Biochemist: The target is the lysozyme inhibitor LprI-like N-terminal domain-containing protein from Burkholderiales.

Its sequence is: MKSWIIAAACCTVATAWAGPTCEGLRTEFDTMACLHRIYQEAEQGLGTRYQELVSLLDADGRKRLRGGQLAWLKSRNTSCSQRKGTSTLIDPRCMAEVTTARTQWLQERIGECRGAAGCLNDRL

The starting minibinder is: MIVNDDKKIGLVLFSNGKEYAWILDKDSGNVEFRPLDGPDEESEEEEKEFKEAAEEIKKEFLQ

Predicted starting complex, target first:
Amino acid sequence: MKSWIIAAACCTVATAWAGPTCEGLRTEFDTMACLHRIYQEAEQGLGTRYQELVSLLDADGRKRLRGGQLAWLKSRNTSCSQRKGTSTLIDPRCMAEVTTARTQWLQERIGECRGAAGCLNDRL
Amino acid sequence: MIVNDDKKIGLVLFSNGKEYAWILDKDSGNVEFRPLDGPDEESEEEEKEFKEAAEEIKKEFLQ
């Protein structure tokens, strides 16, 4: 309930969070499908934003970004999933939230590169 | 959190690359799997993975 009101106030902006909410859905499956969709869209956005940032960086910045992204992927996999035999158990809320947050982080770096400050490689 | 008092929900990625929702009913201990992408056409090998995953889910979330 409370989170829905905030989301409604943000309906005019295409922010990574303010759009979809997975609260108030009728079934647990609908909640899961919602979170899975948010995670998949966040993954697509992550890839797009990563390549966009790569295109704006010099060689040093690209090296720093790649290293940070690999470390982030390892951290996400440790935090949001567990390998069990041949399968992988995934926490979909963890995946959606962490991936969305990283995509937002990339967007902020892109904005810096295009703004007056320019790219700040030490932030990568 | 996707936690209900009587249910727990998650995702599982199987060896064939398919993703399913799993739903644990904490009262009964039953785990249900539902496909996220299109129709579910289970094979005998997939059924074995379902059973193994269900046991791991119960171990993790039923205590």

Structural biologist: All structures here, and the effects of every sequence change, are computed predictions rather than measurements.

Biochemist: What do I9M and S15P do to the binder?

Structural biologist: Together they are predicted to strengthen binding greatly. M9, in the first strand, lies against target E28 and M32 as isoleucine did, while loop residue P15 rests on target T86, which serine only grazed. Binder M1 also gains a backbone hydrogen bond to target D91. Flexible methionine may fit better, or proline may stiffen the loop. This design becomes the parent sequence.

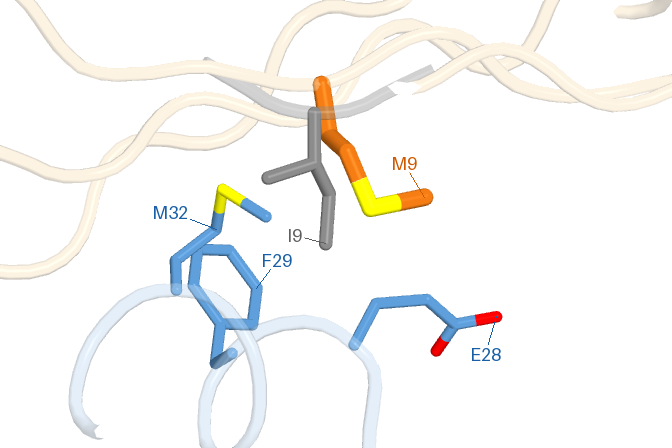
I9M beside target E28, F29 and M32, with the old side chain gray, the new one orange and target residues blue. These views use one predicted model apiece and draw its polar contacts as dashes; the text counts only contacts that most of the models share.

Biochemist: How about A21M, R34F and E56K?

Structural biologist: They are predicted to impair binding severely. In the parent, strand residues A21 and R34 touch target F29, A21 also meets target M32, and helix residue E56 lies against target K84. The variant has no reliable pose, so I can only suggest that methionine crowds a tight space or that the two lysines repel. We keep the parent.

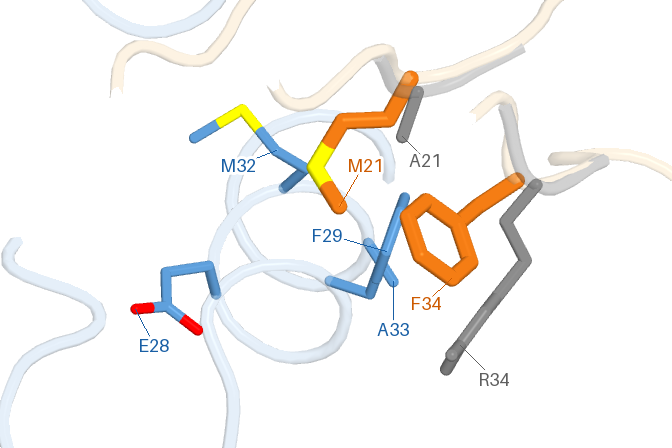
A21M and R34F overlaid on the parent's pose, with target E28, F29, M32 and A33.

Biochemist: What happens with G10M, L36V and E60Q?

Structural biologist: Predicted binding is much weaker, so none is kept. M10, in the first strand, reaches target L89, I90 and D91, but the binder shifts and its M1 loses the hydrogen bond to D91. Loop residue V36 keeps target H36 but loses A33, and Q60 in the helix gives up a salt bridge to target K84. The added bulk at position 10 may displace more than it contributes.

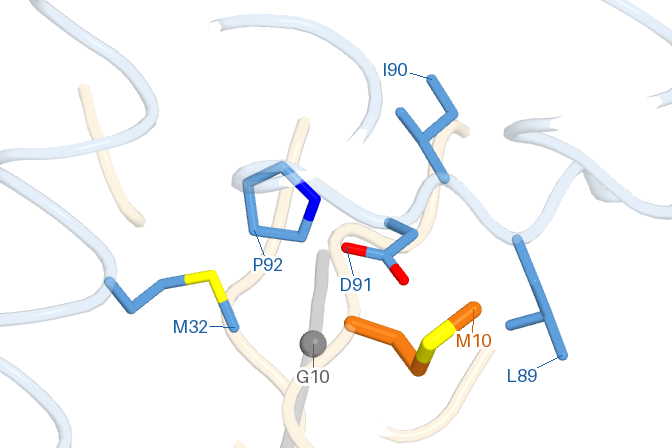
G10M with target M32, L89, I90, D91 and P92.

Biochemist: And W22F, I23V and D37E?

Structural biologist: This set is predicted to improve binding and gives us a new parent sequence. In the second strand, F22 only brushes the target, as tryptophan did, and V23 keeps target F29 while releasing E28. Loop residue E37 loses a faint contact with target H36. The gains lie elsewhere: binder M1 settles onto target L89 and I90, and binder I2 onto target P92. The smaller strand residues may allow better seating.

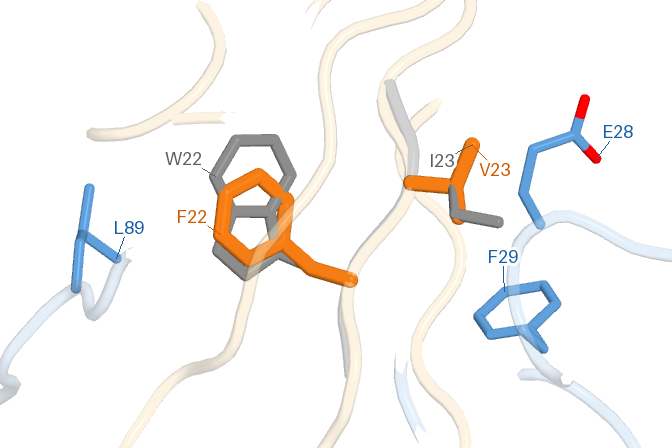
I23V and W22F near target E28, F29 and L89, with the old binder overlaid on the new pose.

Biochemist: What comes of V31P, R34K and E60K?

Structural biologist: They are predicted to weaken binding sharply, and the parent stands. K34 still touches target F29. K60 retains a hydrogen bond to target Q82 but loses the salt bridge to K84, and binder M1 lets go of target D91. Position 31 has no stable target contact, but proline lacks a backbone NH and could disrupt the third strand. Either that or the charge reversal might be responsible.

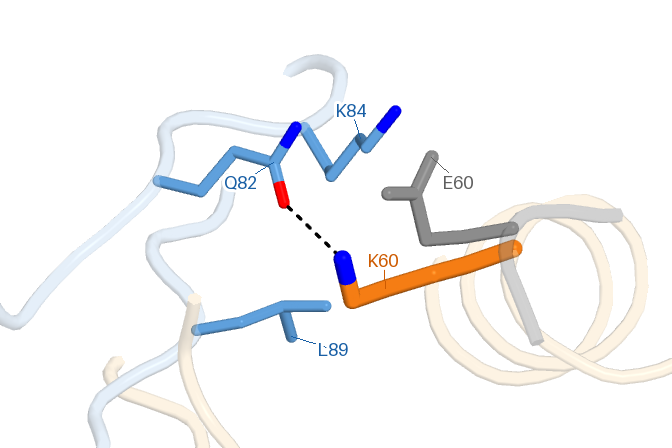
E60K with target Q82, K84 and L89.

Biochemist: What about L13D with P15K?

Structural biologist: The pair is predicted to impair binding, so we drop it. D13 preserves the backbone hydrogen bond to target T88, but aspartate generally suits a strand less well than leucine. K15 only skims target T86, where proline sat snugly. Both could loosen this end of the first strand.

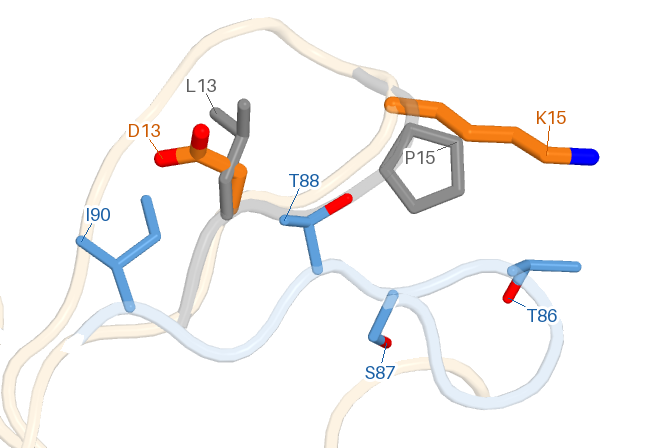
L13D and P15K alongside target T86, S87, T88 and I90.

Biochemist: How do F14L and E52K fare?

Structural biologist: They are predicted to strengthen binding, and both enter the parent sequence. Strand position 14 grazes target S87 before and after, and helix position 52 does likewise with target T86. Binder I2 even loses target R93, so the contacts don't explain the gain.

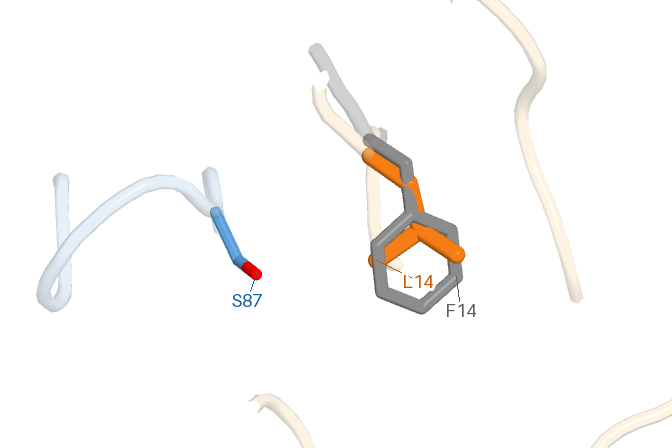
F14L next to target S87.

Biochemist: And I2V alone?

Structural biologist: Binding is predicted to stay about the same. In the N-terminal loop, the shorter valine keeps target M32 but no longer reaches P92, suggesting that this contact is dispensable. The parent retains I2.

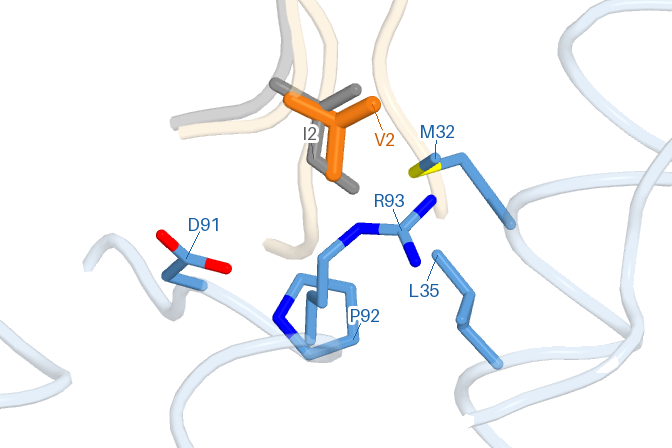
I2V among target M32, L35, D91, P92 and R93.

Biochemist: What do R34E and E49T do?

Structural biologist: They are predicted to weaken binding and are set aside. E34 still touches target F29, helix position 49 loses a marginal contact with target T86, and binder E56 leaves target K84. Arginine may suit the aromatic face of F29 better than a carboxylate does, though the two substitutions aren't separated.

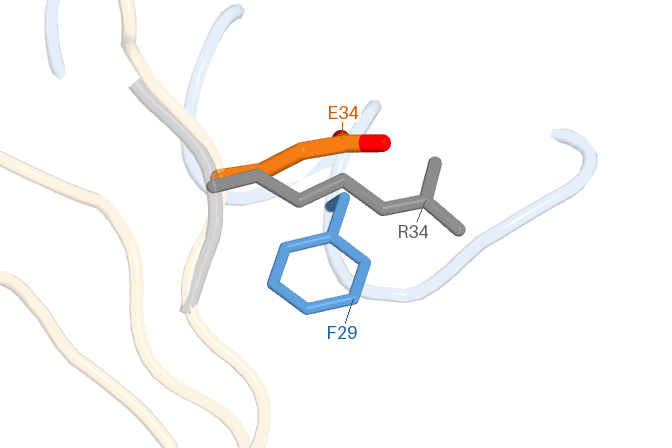
R34E beside target F29.

Biochemist: How about M1R and E56S?

Structural biologist: Predicted binding is impaired, so the parent stays. M1 lay across target L89, I90 and D91 and made a backbone hydrogen bond, whereas arginine only brushes Q82 and D91. A charged group probably suits that largely nonpolar patch poorly. Meanwhile, the short S56 hardly reaches target K84, and binder E60 also packs less against it.

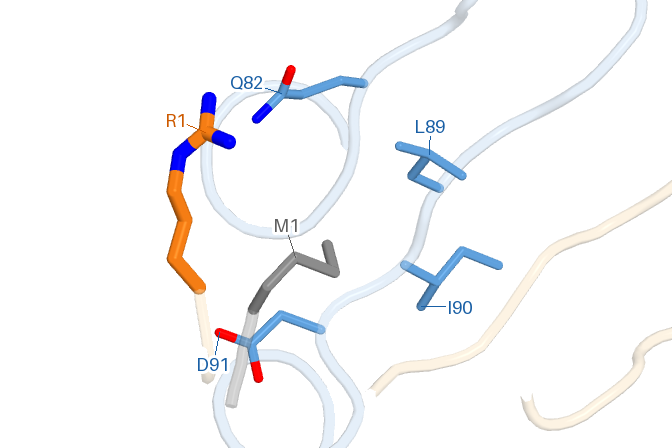
M1R with target Q82, L89, I90 and D91.

Biochemist: What happens with I2Y, L13N and A53H?

Structural biologist: These are predicted to weaken binding greatly, and we discard them. Y2 keeps target M32 and trades P92 for R93, while N13 retains the backbone bond to target T88. H53, in the helix, gains contact with target T86 and a hydrogen bond to S87. But binder M1 loses packing on target I90 and D91, and binder E56 on target K84. The larger rings may disturb the fit, or asparagine may destabilize the strand.

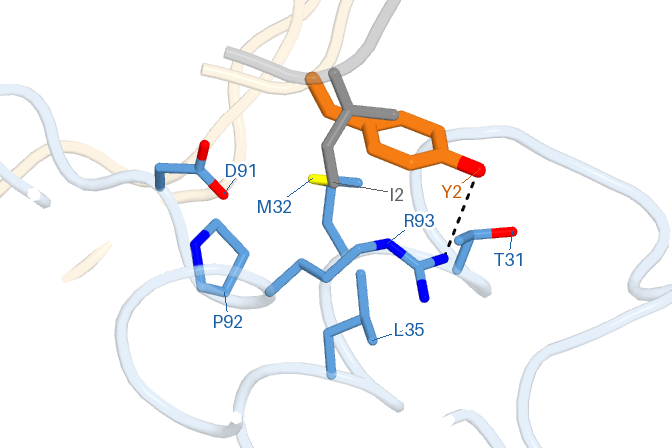
I2Y among target T31, M32, L35, D91, P92 and R93.

Biochemist: And A21V, F22L and L36E?

Structural biologist: They are predicted to impair binding severely, and the parent is unchanged. With no dependable pose, there are no new contacts to read. In the parent, A21 nestles against target F29 and M32, F22 is peripheral, and L36 touches target H36. Both larger residues at position 21 accompany a lost pose, hinting at limited room, although neither appears alone.

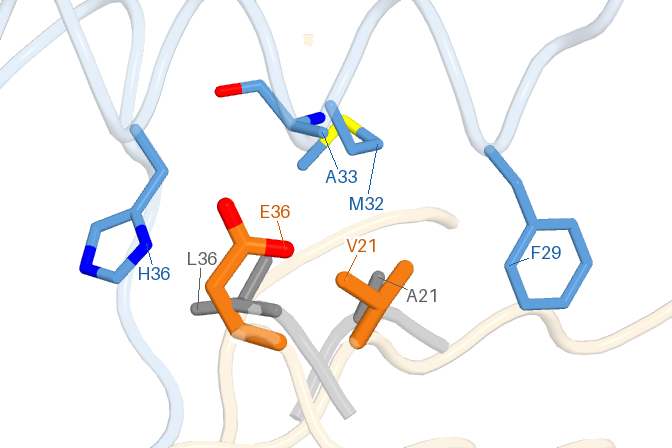
L36E and A21V with target F29, M32, A33 and H36.

Biochemist: What does L36V do by itself?

Structural biologist: It leaves predicted binding essentially unchanged, so we keep leucine. Valine also rests on target H36, and a smaller nonpolar group seems sufficient. That points toward G10M or E60Q as the cause of the earlier decline, albeit in a different parent.

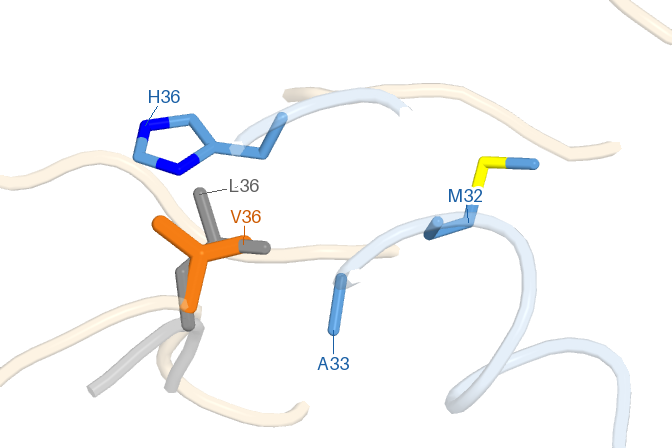
L36V near target M32, A33 and H36.

Biochemist: How does K52F fare?

Structural biologist: It is predicted to weaken binding, so K52 stays. Lysine grazes target T86, and phenylalanine adds only glancing contacts with K84 and G85. A hydrophobic ring probably finds too little to bury itself against at this polar edge.

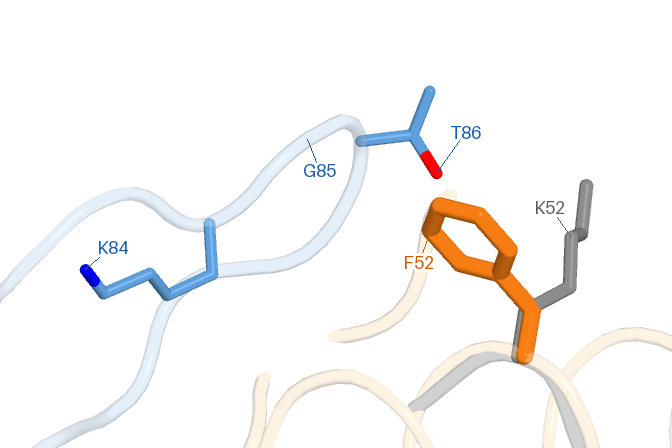
K52F beside target K84, G85 and T86.

Biochemist: What about I2V together with E19L?

Structural biologist: The prediction shows no real change in binding, and neither is adopted. V2 again keeps target M32 and loses P92. In the second strand, E19 hydrogen-bonds to target H36 and Y39, while leucine simply leans on H36. Since I2V alone is neutral, those hydrogen bonds appear replaceable by nonpolar contact.

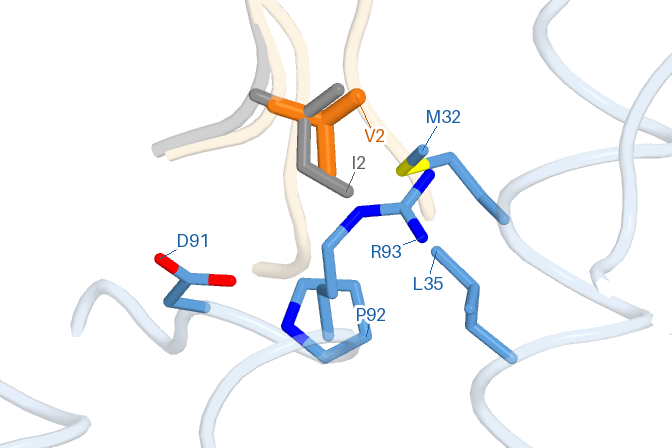
I2V with target M32, L35, D91, P92 and R93.

Biochemist: And V12L?

Structural biologist: This substitution is predicted to impair binding, and valine stays. V12 sits firmly on target L89, while leucine only skims S87, T88 and L89. Despite some gains nearby, binder M1 loses its packing on target L89, I90 and D91. Compact, beta-branched valine probably suits the paired strands and leaves room for M1.

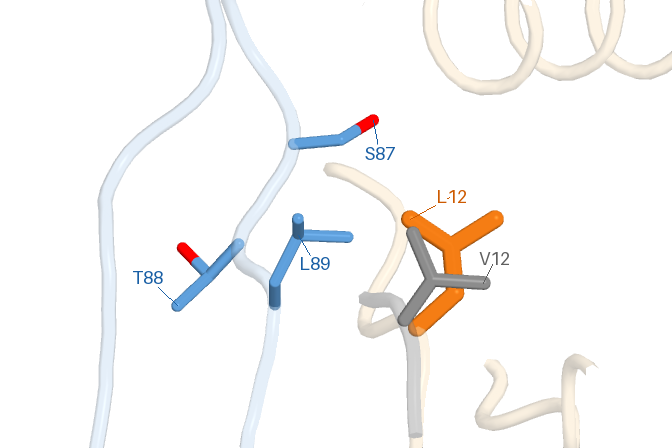
V12L alongside target S87, T88 and L89.

Biochemist: What comes of F33H and I57A?

Structural biologist: They are predicted to weaken binding and are not carried forward. Position 33, in the third strand, only brushes target F29 either way. In the helix, alanine largely gives up isoleucine's contact with target L89, and binder M1 and E60 also lose packing on the target. Less cover for L89 is a plausible cause, though histidine could also unsettle the binder's fold.

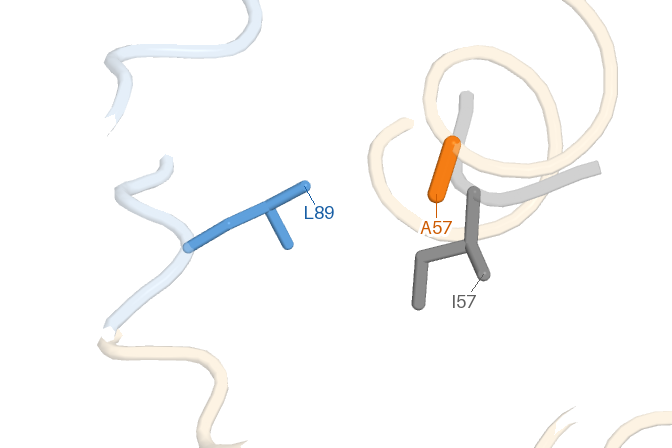
I57A beside target L89.

Biochemist: What does K8V do?

Structural biologist: It is predicted to improve binding and joins the parent sequence. Neither side chain makes lasting contact with the target. Binder I2 regains target R93 and binder K7 leaves target E28, which hardly explains the result. Valine's preference for strands may stabilize the first strand.

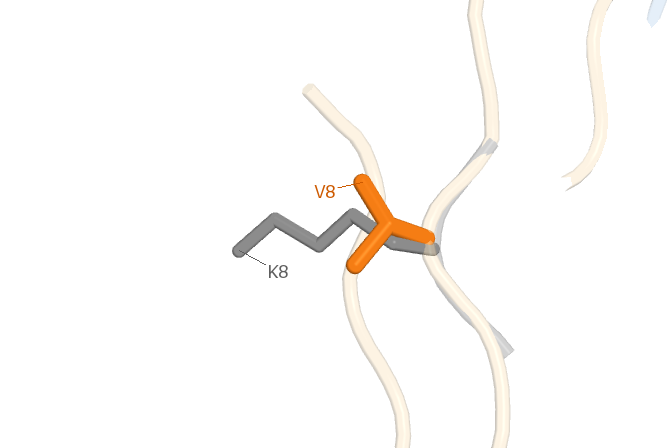
K8V, with no target residue close enough to draw.

Biochemist: Which design is best overall?

Structural biologist: The one carrying K8V, I9M, F14L, S15P, W22F, I23V, D37E and E52K. It is predicted to bind far more strongly than the start, with a confidently modelled interface.

Its sequence is: MIVNDDKVMGLVLLPNGKEYAFVLDKDSGNVEFRPLEGPDEESEEEEKEFKKAAEEIKKEFLQ

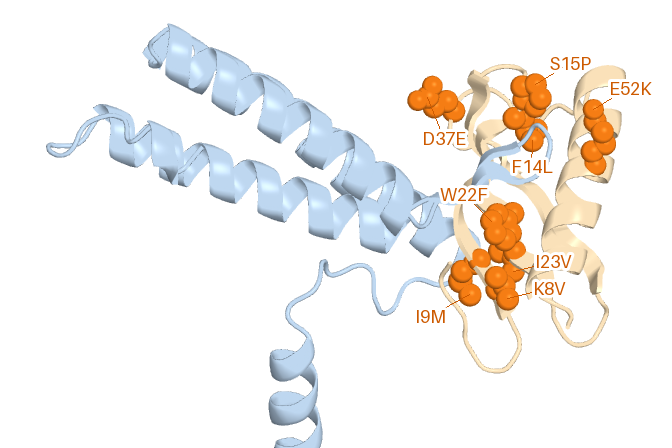
The final complex, with the target pale blue, the binder pale orange and side chains that differ from the start as orange spheres.

Biochemist: So what does this target want from a binder?

Structural biologist: The predictions favor a strand whose backbone pairs with target T88 and I90, here through binder L13 and L11, with strand-friendly valines at 8 and 12 and proline at 15 against target T86. They favor nonpolar cover for target L89 from binder M1, V12 and I57, with M1 also bonding to the backbone-accessible edge at target D91.

On the target's helix, the favored arrangement has binder M9 and a small A21 against M32, with A21, V23 and R34 around F29. Binder positions 2 and 36 accept valine. Acidic binder residues at 56 and 60 suit target K84, with E60 forming a salt bridge.

The clearest things to avoid are leucine at binder position 12 and phenylalanine at 52. Evidence from combined substitutions also argues, less firmly, against bulk at 10 or 21, arginine at 1, polar residues at 13, proline in the third strand and loss of the acids near target K84. New contacts count for little in these predictions when they come with M1 losing its hold.